# Minibinder variants against glutathione-specific gamma-glutamylcyclotransferase

The target was glutathione-specific gamma-glutamylcyclotransferase from Enterobacterales.

Target sequence: MFGRLGVGRYLSDDERHASMLEMLQSRPEGEGIWIFAYGSLIWNPALEFDLSYRGVLKNWKRAFCMKLTAGRATGDSHGRMLALVPGTGTEGIAYRLRENDLQYELVVLWKREMSTTSYIPKWEQVELYNGEVITALVFVMSQNDANFDCNYESENVAECIARAQGPLGTNADYLHRLNNALEENNVTDEYILQLAEKVAKMHACKEHLQ

Starting binder: MEPKYTEAELTAKQNALIATLRAIGQQDKVDYLKFVKEFWEQAKTKDTFLMWEHQVDLLELIAAGRIRRRQQ

Predicted complex (target, then binder):
Amino acid sequence: MFGRLGVGRYLSDDERHASMLEMLQSRPEGEGIWIFAYGSLIWNPALEFDLSYRGVLKNWKRAFCMKLTAGRATGDSHGRMLALVPGTGTEGIAYRLRENDLQYELVVLWKREMSTTSYIPKWEQVELYNGEVITALVFVMSQNDANFDCNYESENVAECIARAQGPLGTNADYLHRLNNALEENNVTDEYILQLAEKVAKMHACKEHLQ
Amino acid sequence: MEPKYTEAELTAKQNALIATLRAIGQQDKVDYLKFVKEFWEQAKTKDTFLMWEHQVDLLELIAAGRIRRRQQ
């Protein structure tokens, strides 16, 4: 499944383009543009890139901090979606888009990641496992967003993730796809691991009650 | 914000996109688009129409990029 199915105020194509141009005004020096992937871009990048490295994004962490009322949830059984919030650092994948591909790939990326006002694009430093420090584009949670919920510790969200489902599938399936992608790419995230284990344990208990 | 397309226009765009996605072996995206349209049909709100419209436009962009790369 591509990106997230956002709920909230959708941006127009003109608003997305303006957001993209604003970020490009402060574009870091160098050939191409680095993108930091921490979610669905890891297992379904749908981008052309010429370099890929594991790396650490400082000062941010993964959190299921976005309330979800549609897609993989309903209004009667809310779910959660992944974003980044301030934290002590998180591991992910940095992709470099080739210079000649930027115009096309950034339009696709903004359409994919900036569907609603829930994310804010930022330039952040990433320490690559090859020893280099680069500046990457990353999309983080807007804490002013109506769907932001600061109660995102694994023990507080596990039950709703385990329970939530909608026309596009279950919230737990999204979490398990994320966890599997992190494992397959040798990316460690203790918060995601604990959450995936809690949700899986809840489902194992439900199966035994039949 | 107002929709870019009427329901008839968006249905036609989706049907053409589905044909393209099938031709390039992207059945998972076909299934996804059908689910998103079904979500609109169940809810019938402006917000769910904008969701559907957005996903059709996004997948058109991604599919067009794949076709260009295959032809190079």

All structures here were predicted, and the changes in binding were computed from them rather than measured.

## Round 1: Met1Gly, Met51Tyr, Arg68Leu, Arg69Ala

The binder's Met1, in the N-terminal loop, lay against target Tyr10, Leu11 and Ser12. In helix 3, Met51 touched target Leu5, Val7 and Tyr10, Arg68 grazed target Tyr104, and Arg69 formed salt bridges with target Glu48 and Glu105. Replacing all four was expected to reduce affinity, so the starting design remained the running best.

Tyr51 hydrogen-bonded to the backbone of target Phe2, but Gly1 made only faint contact, and Leu68 and Ala69 had no lasting partners. The lost salt bridges were a plausible cost, though no substitution was isolated.

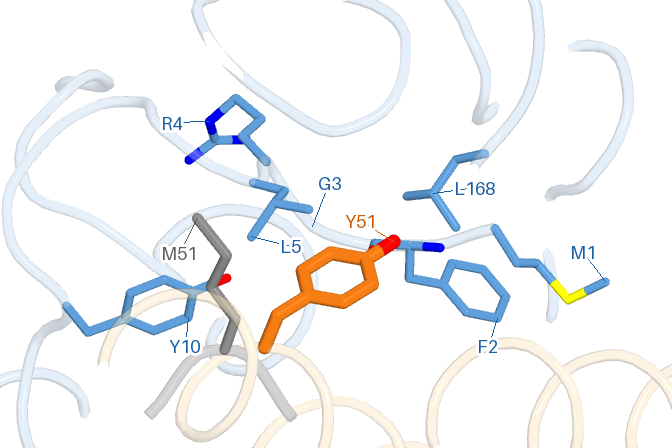
Met51Tyr, with the old side chain in gray, the new one in orange, and target residues including Phe2, Leu5 and Leu168 in blue. Only one of the repeated predictions is pictured each time, with dashes for its possible hydrogen bonds; the text follows the consensus of the predictions, so the two can differ.

## Round 2: Arg69Lys

Binder Arg69, the partner of target Glu48 and Glu105, alone became lysine. The substitution was expected to reduce affinity and was dropped.

Lys69 still touched target Glu48, but its salt bridge went to target Asp101, near the like charge of target Arg98. Positive charge alone seemed insufficient: arginine's longer reach and broad guanidinium group probably let it span both glutamates.

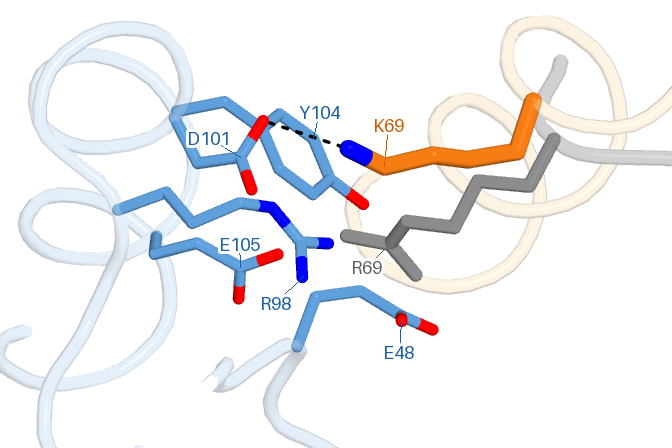
Arg69Lys beside target Glu48, Arg98, Asp101 and Glu105.

## Round 3: Leu50Trp

Leu50, in binder helix 3, only brushed target Tyr10. Tryptophan here was expected to enhance affinity, and this variant became the running best.

Trp50 lay against target Phe2, Tyr10 and Ser115, and binder Asp47 gained a hydrogen bond to that tyrosine, while binder Met51 and His54 lost contact with it. The large indole ring probably covered surface that leucine could not reach in this pose.

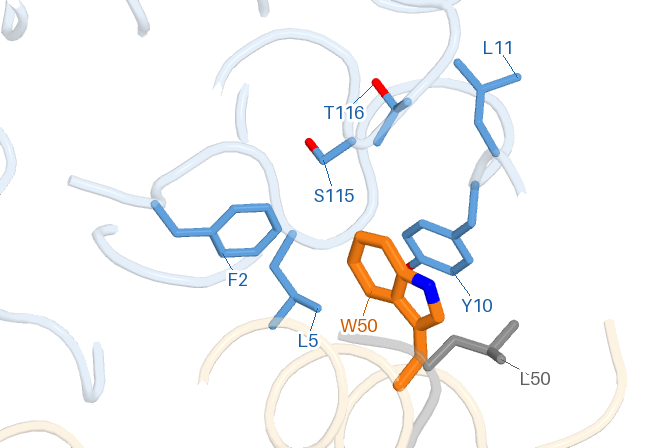
Leu50Trp with target Phe2, Tyr10 and Ser115.

## Round 4: Asp47Lys, Trp50Tyr, Gly65Phe, Arg69Lys

All four substitutions fell in binder helix 3. Asp47 and Trp50 had held target Tyr10, the Gly65 backbone had hydrogen-bonded to target Tyr104, and Arg69 had bridged the two target glutamates. The combination was expected to reduce affinity sharply and was discarded.

The binder shifted. Lys47 bonded to the backbone of target Gly6 and Gly8, Tyr50 kept only target Tyr10, and Phe65 touched target Tyr104 and Glu105 without the hydrogen bond. Lys69 repeated its unfavorable pairing from round 2, which likely explained part of the loss.

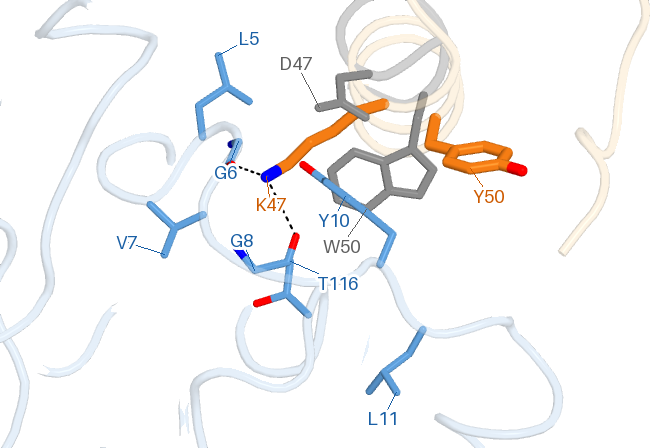
Asp47Lys and Trp50Tyr near target Gly6, Gly8 and Tyr10.

## Round 5: Phe35Ala, Phe39Thr, Asp47Glu, Trp50Leu

In binder helix 2, Phe35 touched target Pro167 and Leu168, and Phe39 touched target Leu5 and Pro167. In helix 3, Asp47 and Trp50 still engaged target Tyr10. Together, the four substitutions were expected to enhance affinity, and all were carried forward.

The pose moved, placing Ala35 on target Leu168, Thr39 on target Ala70, Glu47 on target Val7 and Leu50 on target Tyr10. Binder Tyr32 and Val36 also gained contact with target Leu168. Smaller side chains may have let helix 2 settle differently, making the tryptophan dispensable, but the individual effects could not be separated.

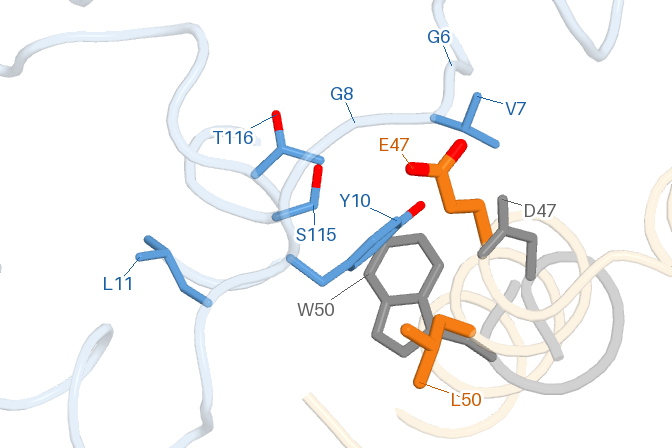
Trp50Leu and Asp47Glu with target Val7, Tyr10 and Ser115.

## Round 6: Asp57Glu, Arg66Ile

In binder helix 3, Asp57 formed a salt bridge with target Lys111 while sitting near the like charge of target Asp13. Arg66 had no consistent target contact. Changing both was expected to enhance affinity, giving a new running best.

Glu57 kept the same charged neighbors, and Ile66 stayed off the interface. Elsewhere, binder Leu61 traded packing against target Tyr104 and Val107 for Lys111, and binder Ile62 met target Phe2. The longer acid may have eased the salt bridge geometry, but the contacts did not show which substitution helped.

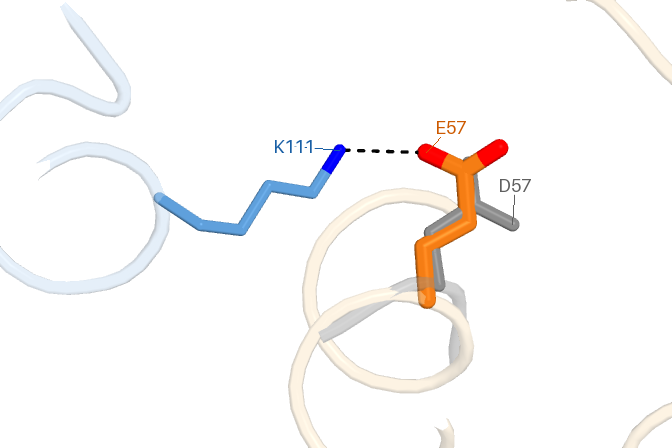
Asp57Glu next to target Lys111.

## Round 7: Met1Arg, Lys4Ile, Tyr32Arg, Met51Phe

In the binder's N-terminal loop, Met1 touched target Tyr10 and Ser12, and Lys4 paired with target Asp13. Tyr32, in helix 2, nestled among target Met1, Phe2, Leu5 and Leu168, while Met51 ran along target Leu5 to Val7. This set was expected to reduce affinity and was not kept.

Arg1 approached the positive target Arg16, Ile4 lost the salt bridge, and Arg32 gave up much of the tyrosine's hydrophobic contact. Any of these could have contributed. Phe51 lay on target Arg4, Leu5 and Leu168.

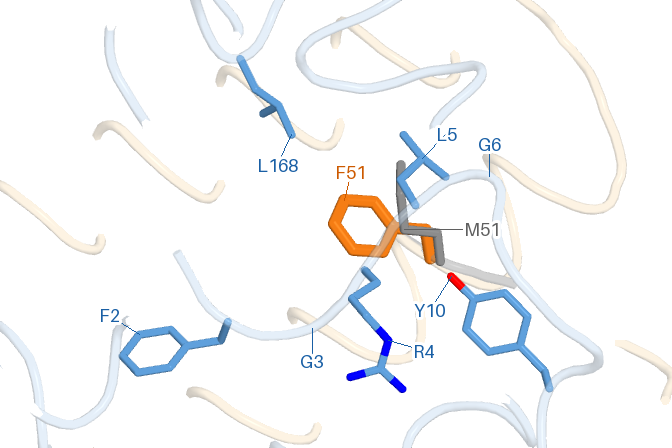
Met51Phe among target Arg4, Leu5 and Leu168.

## Round 8: Leu50Ile

Binder Leu50, resting on target Tyr10, was exchanged for its isomer. Affinity was expected to stay about the same, and leucine was retained.

Ile50 touched the same tyrosine, suggesting that this hydrophobic contact was indifferent to where the side chain branched.

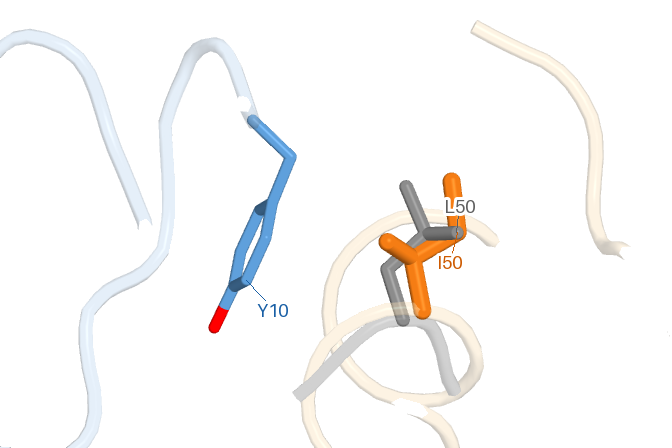
Leu50Ile against target Tyr10.

## Round 9: Val36Met, Leu50Trp, His54Ser, Gln55Leu

Binder Val36, in helix 2, skimmed target Leu5 and Leu168. In helix 3, Leu50 touched target Tyr10 and Gln55 touched target Leu5. His54 sat among target Tyr10, Lys111 and Ser115, hydrogen-bonding to the lysine's backbone. The four substitutions were expected to reduce affinity greatly and were rejected.

Met36 reached target Pro167 and Leu168, and Trp50 added target Ser115, but Ser54 lost the hydrogen bond and Leu55 disengaged. Since tryptophan had been favorable in round 3, albeit in an earlier pose, the short serine was a likelier cause.

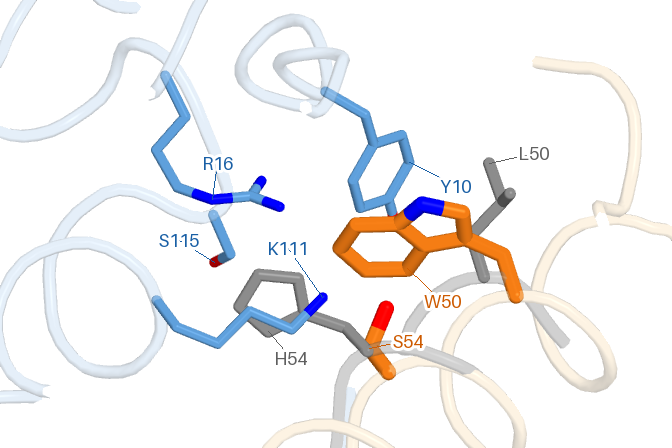
His54Ser and Leu50Trp with target Tyr10, Lys111 and Ser115.

## Round 10: Glu47Ile

Glu47, in binder helix 3, leaned on target Val7. Isoleucine was expected to leave affinity essentially unchanged, so the running best stood.

Ile47 kept that contact, which implied that the negative charge contributed little in this pose.

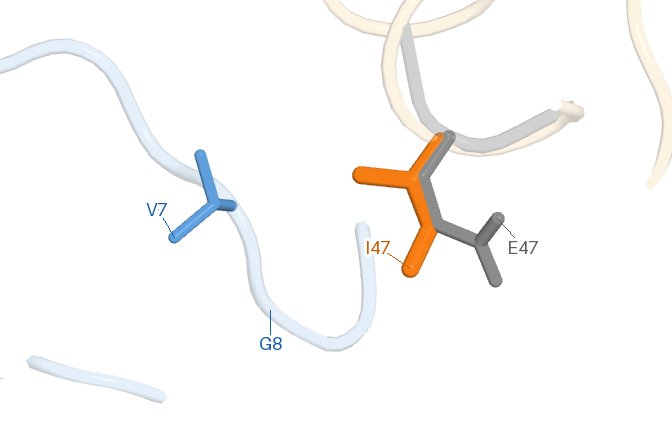
Glu47Ile beside target Val7 and Gly8.

## Round 11: Lys4Trp, Ala35Trp, Glu38Ser, Glu57Tyr

Binder Lys4 and Glu57 formed salt bridges with target Asp13 and Lys111, respectively. In helix 2, Ala35 touched target Leu168 and Glu38 touched target Pro167. Substituting all four was expected to reduce affinity severely, and the variant was set aside.

The binder could not be placed reliably, so no new contacts could explain the result. Removing both charge pairs while adding bulky aromatic rings may have disrupted the fit.

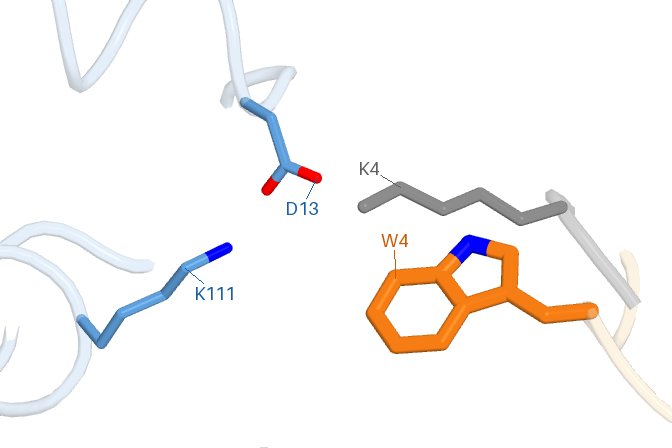
Lys4Trp with target Asp13 and Lys111.

## Round 12: Leu58Asp

Leu58, midway along binder helix 3, lay against target Lys111 and Arg112. Aspartate at this position was expected to reduce affinity by a wide margin and was not adopted.

Asp58 touched only the lysine and formed no salt bridge, despite the positive charges nearby. Leucine probably covered the hydrocarbon stems of these side chains, where a short carboxylate would shed water without compensation.

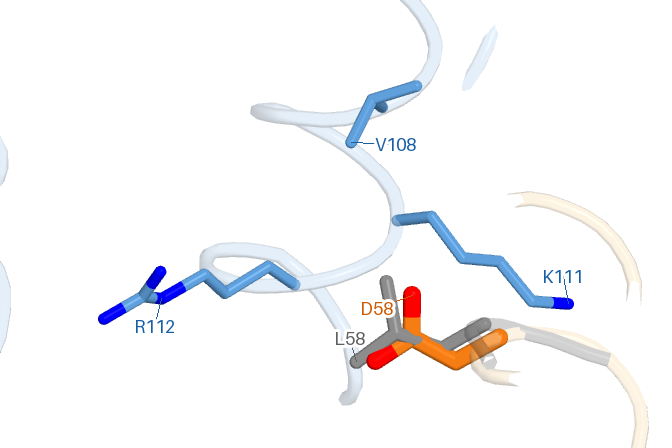
Leu58Asp near target Val108, Lys111 and Arg112.

## Round 13: Glu38Ala, Thr39Val, Met51Phe, His54Asn

Binder Glu38 and Thr39 touched target Pro167 and Ala70, respectively. Met51 lined target Leu5 to Val7, and His54 bonded to the backbone of target Lys111. Little net change in affinity was expected from these substitutions, and none was kept.

Ala38 stayed on the proline, Val39 moved to target Gly71, Pro167 and Leu168, and Phe51 again reached target Arg4, Leu5 and Leu168. Asn54 lost histidine's packing but preserved the hydrogen bond. The contrast with serine in round 9 suggested that this bond mattered, although both rounds included other changes.

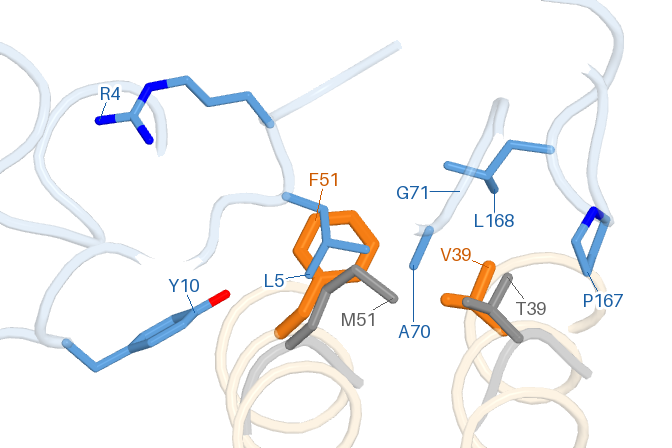
Met51Phe and Thr39Val with target Leu5, Gly71, Pro167 and Leu168.

## Round 14: Tyr32Phe, Ala35Leu, Gln42Tyr, Arg68His

Along binder helix 2, Tyr32 contacted target Met1, Phe2, Leu5 and Leu168, Ala35 shared that last leucine, and Gln42 met target Pro167. Arg68, in helix 3, hardly reached target Tyr104. The variant was expected to roughly match the running best in affinity and did not replace it.

Phe32 and Leu35 kept their predecessors' partners, Tyr42 added target Thr74, and His68 made no persistent contact. At position 32, the ring appeared to matter more than the hydroxyl.

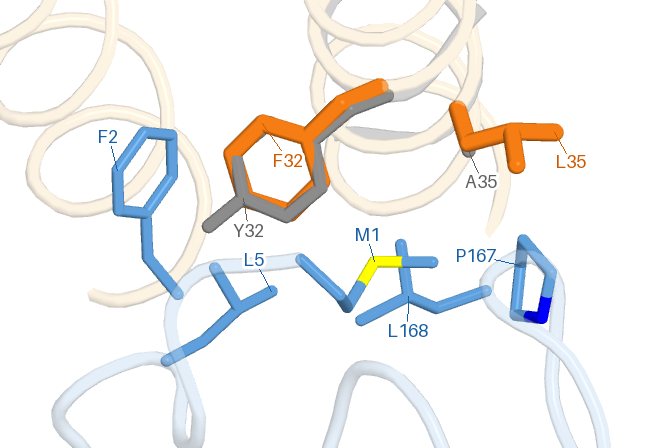
Tyr32Phe and Ala35Leu among target Met1, Phe2, Leu5 and Leu168.

## Round 15: Ala64Val

Ala64, in binder helix 3, made glancing contact with target Tyr104. Valine was expected to have little effect on affinity, and alanine stayed.

Val64 also only grazed the tyrosine, probably sitting too far toward the rim for its extra carbons to count.

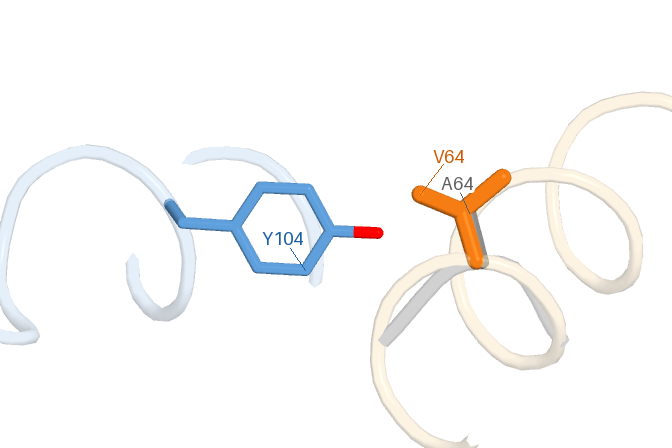
Ala64Val beside target Tyr104.

## Round 16: Met1Gln, Glu47Asp, Thr48Ser, Met51Phe

Binder Met1 touched target Tyr10 and Ser12. In helix 3, Glu47 and Met51 both contacted target Val7, which Thr48 only brushed. With all four replaced, expected affinity held about level, and the running best was unchanged.

Gln1 kept target Tyr10, while Asp47 and Ser48 made only marginal contacts. Phe51 spread over target Gly3, Arg4, Leu5 and Leu168, and its backbone hydrogen-bonded to target Tyr10. The gains and losses may have canceled, or each may have been small.

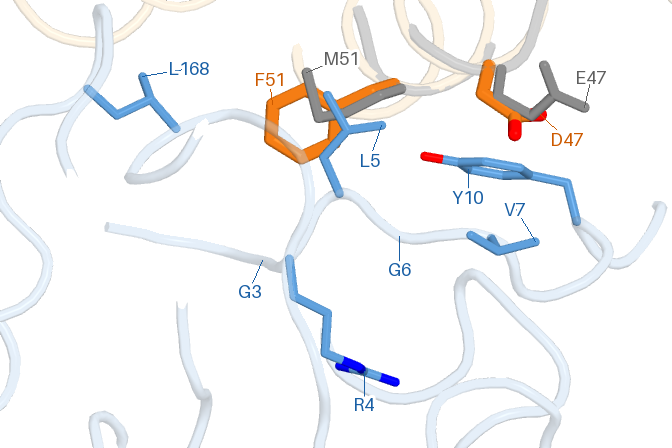
Met51Phe and Glu47Asp near target Arg4, Leu5, Val7, Tyr10 and Leu168.

## Round 17: Met1Gln, Thr39Gln

Glutamine replaced both binder Met1, which lay on target Tyr10 and Ser12, and binder Thr39, which lay on target Ala70. The pair was expected neither to enhance nor to reduce affinity appreciably and was left out.

Gln1 ran along target Tyr10 to Ser12. Gln39 touched target Pro167 and hydrogen-bonded to the backbone of target Gly71, perhaps merely replacing a bond to water.

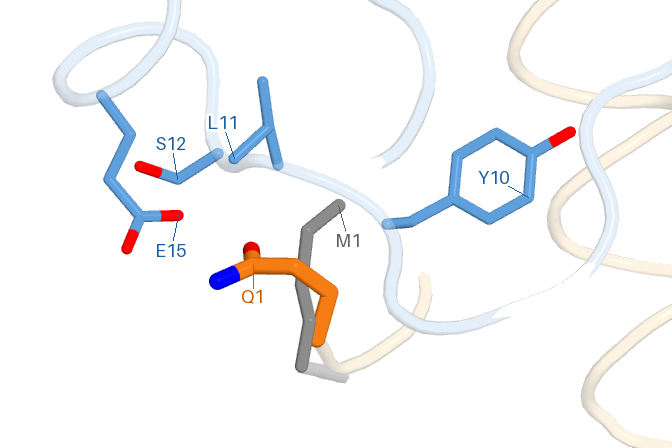
Met1Gln with target Tyr10, Leu11 and Ser12.

## Overall best: Phe35Ala, Phe39Thr, Asp47Glu, Asp57Glu, Arg66Ile

The round 6 design ranked best, with a confidently predicted interface. Position 50 had returned to leucine, and the five remaining substitutions together were expected to enhance affinity greatly over the start.

Final binder: MEPKYTEAELTAKQNALIATLRAIGQQDKVDYLKAVKETWEQAKTKETFLMWEHQVELLELIAAGIIRRRQQ

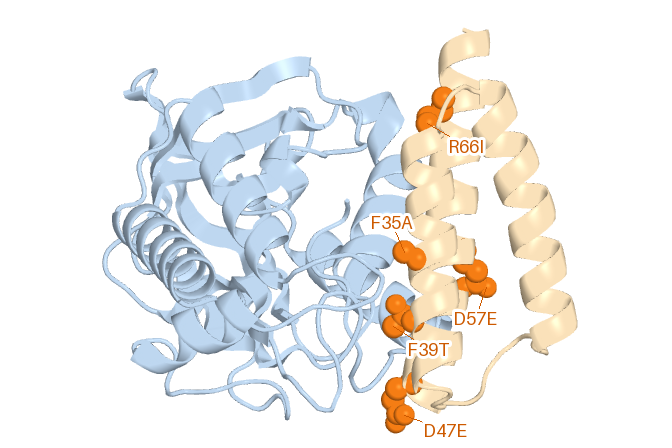
The final complex, with the target in pale blue, the binder in pale orange and side chains that differ from the start as orange spheres.

## What the predictions favored

The clearest preferences lay in binder helix 3: a hydrophobic Leu58 against target Lys111 and Arg112, and Arg69 spanning target Glu48 and Glu105. Combined substitutions also pointed to histidine or asparagine at 54 to reach the backbone of target Lys111, glutamate at 57 to pair with its charge, and Lys4 opposite target Asp13.

Around target Phe2, Leu5, Tyr10 and Leu168, the predictions favored nonpolar contact, with an aromatic ring at binder position 32 and hydrophobic residues at 50 and 51. The best design had small residues at 35 and 39, though leucine and glutamine, respectively, were tolerated. Binder positions 1, 47 and 64 also allowed some variation.

The predictions disfavored aspartate at 58 and even the conservative lysine at 69. Less directly, they argued against serine at 54, arginine at 32, and trading the salt bridges at 4 and 57 for bulky uncharged side chains.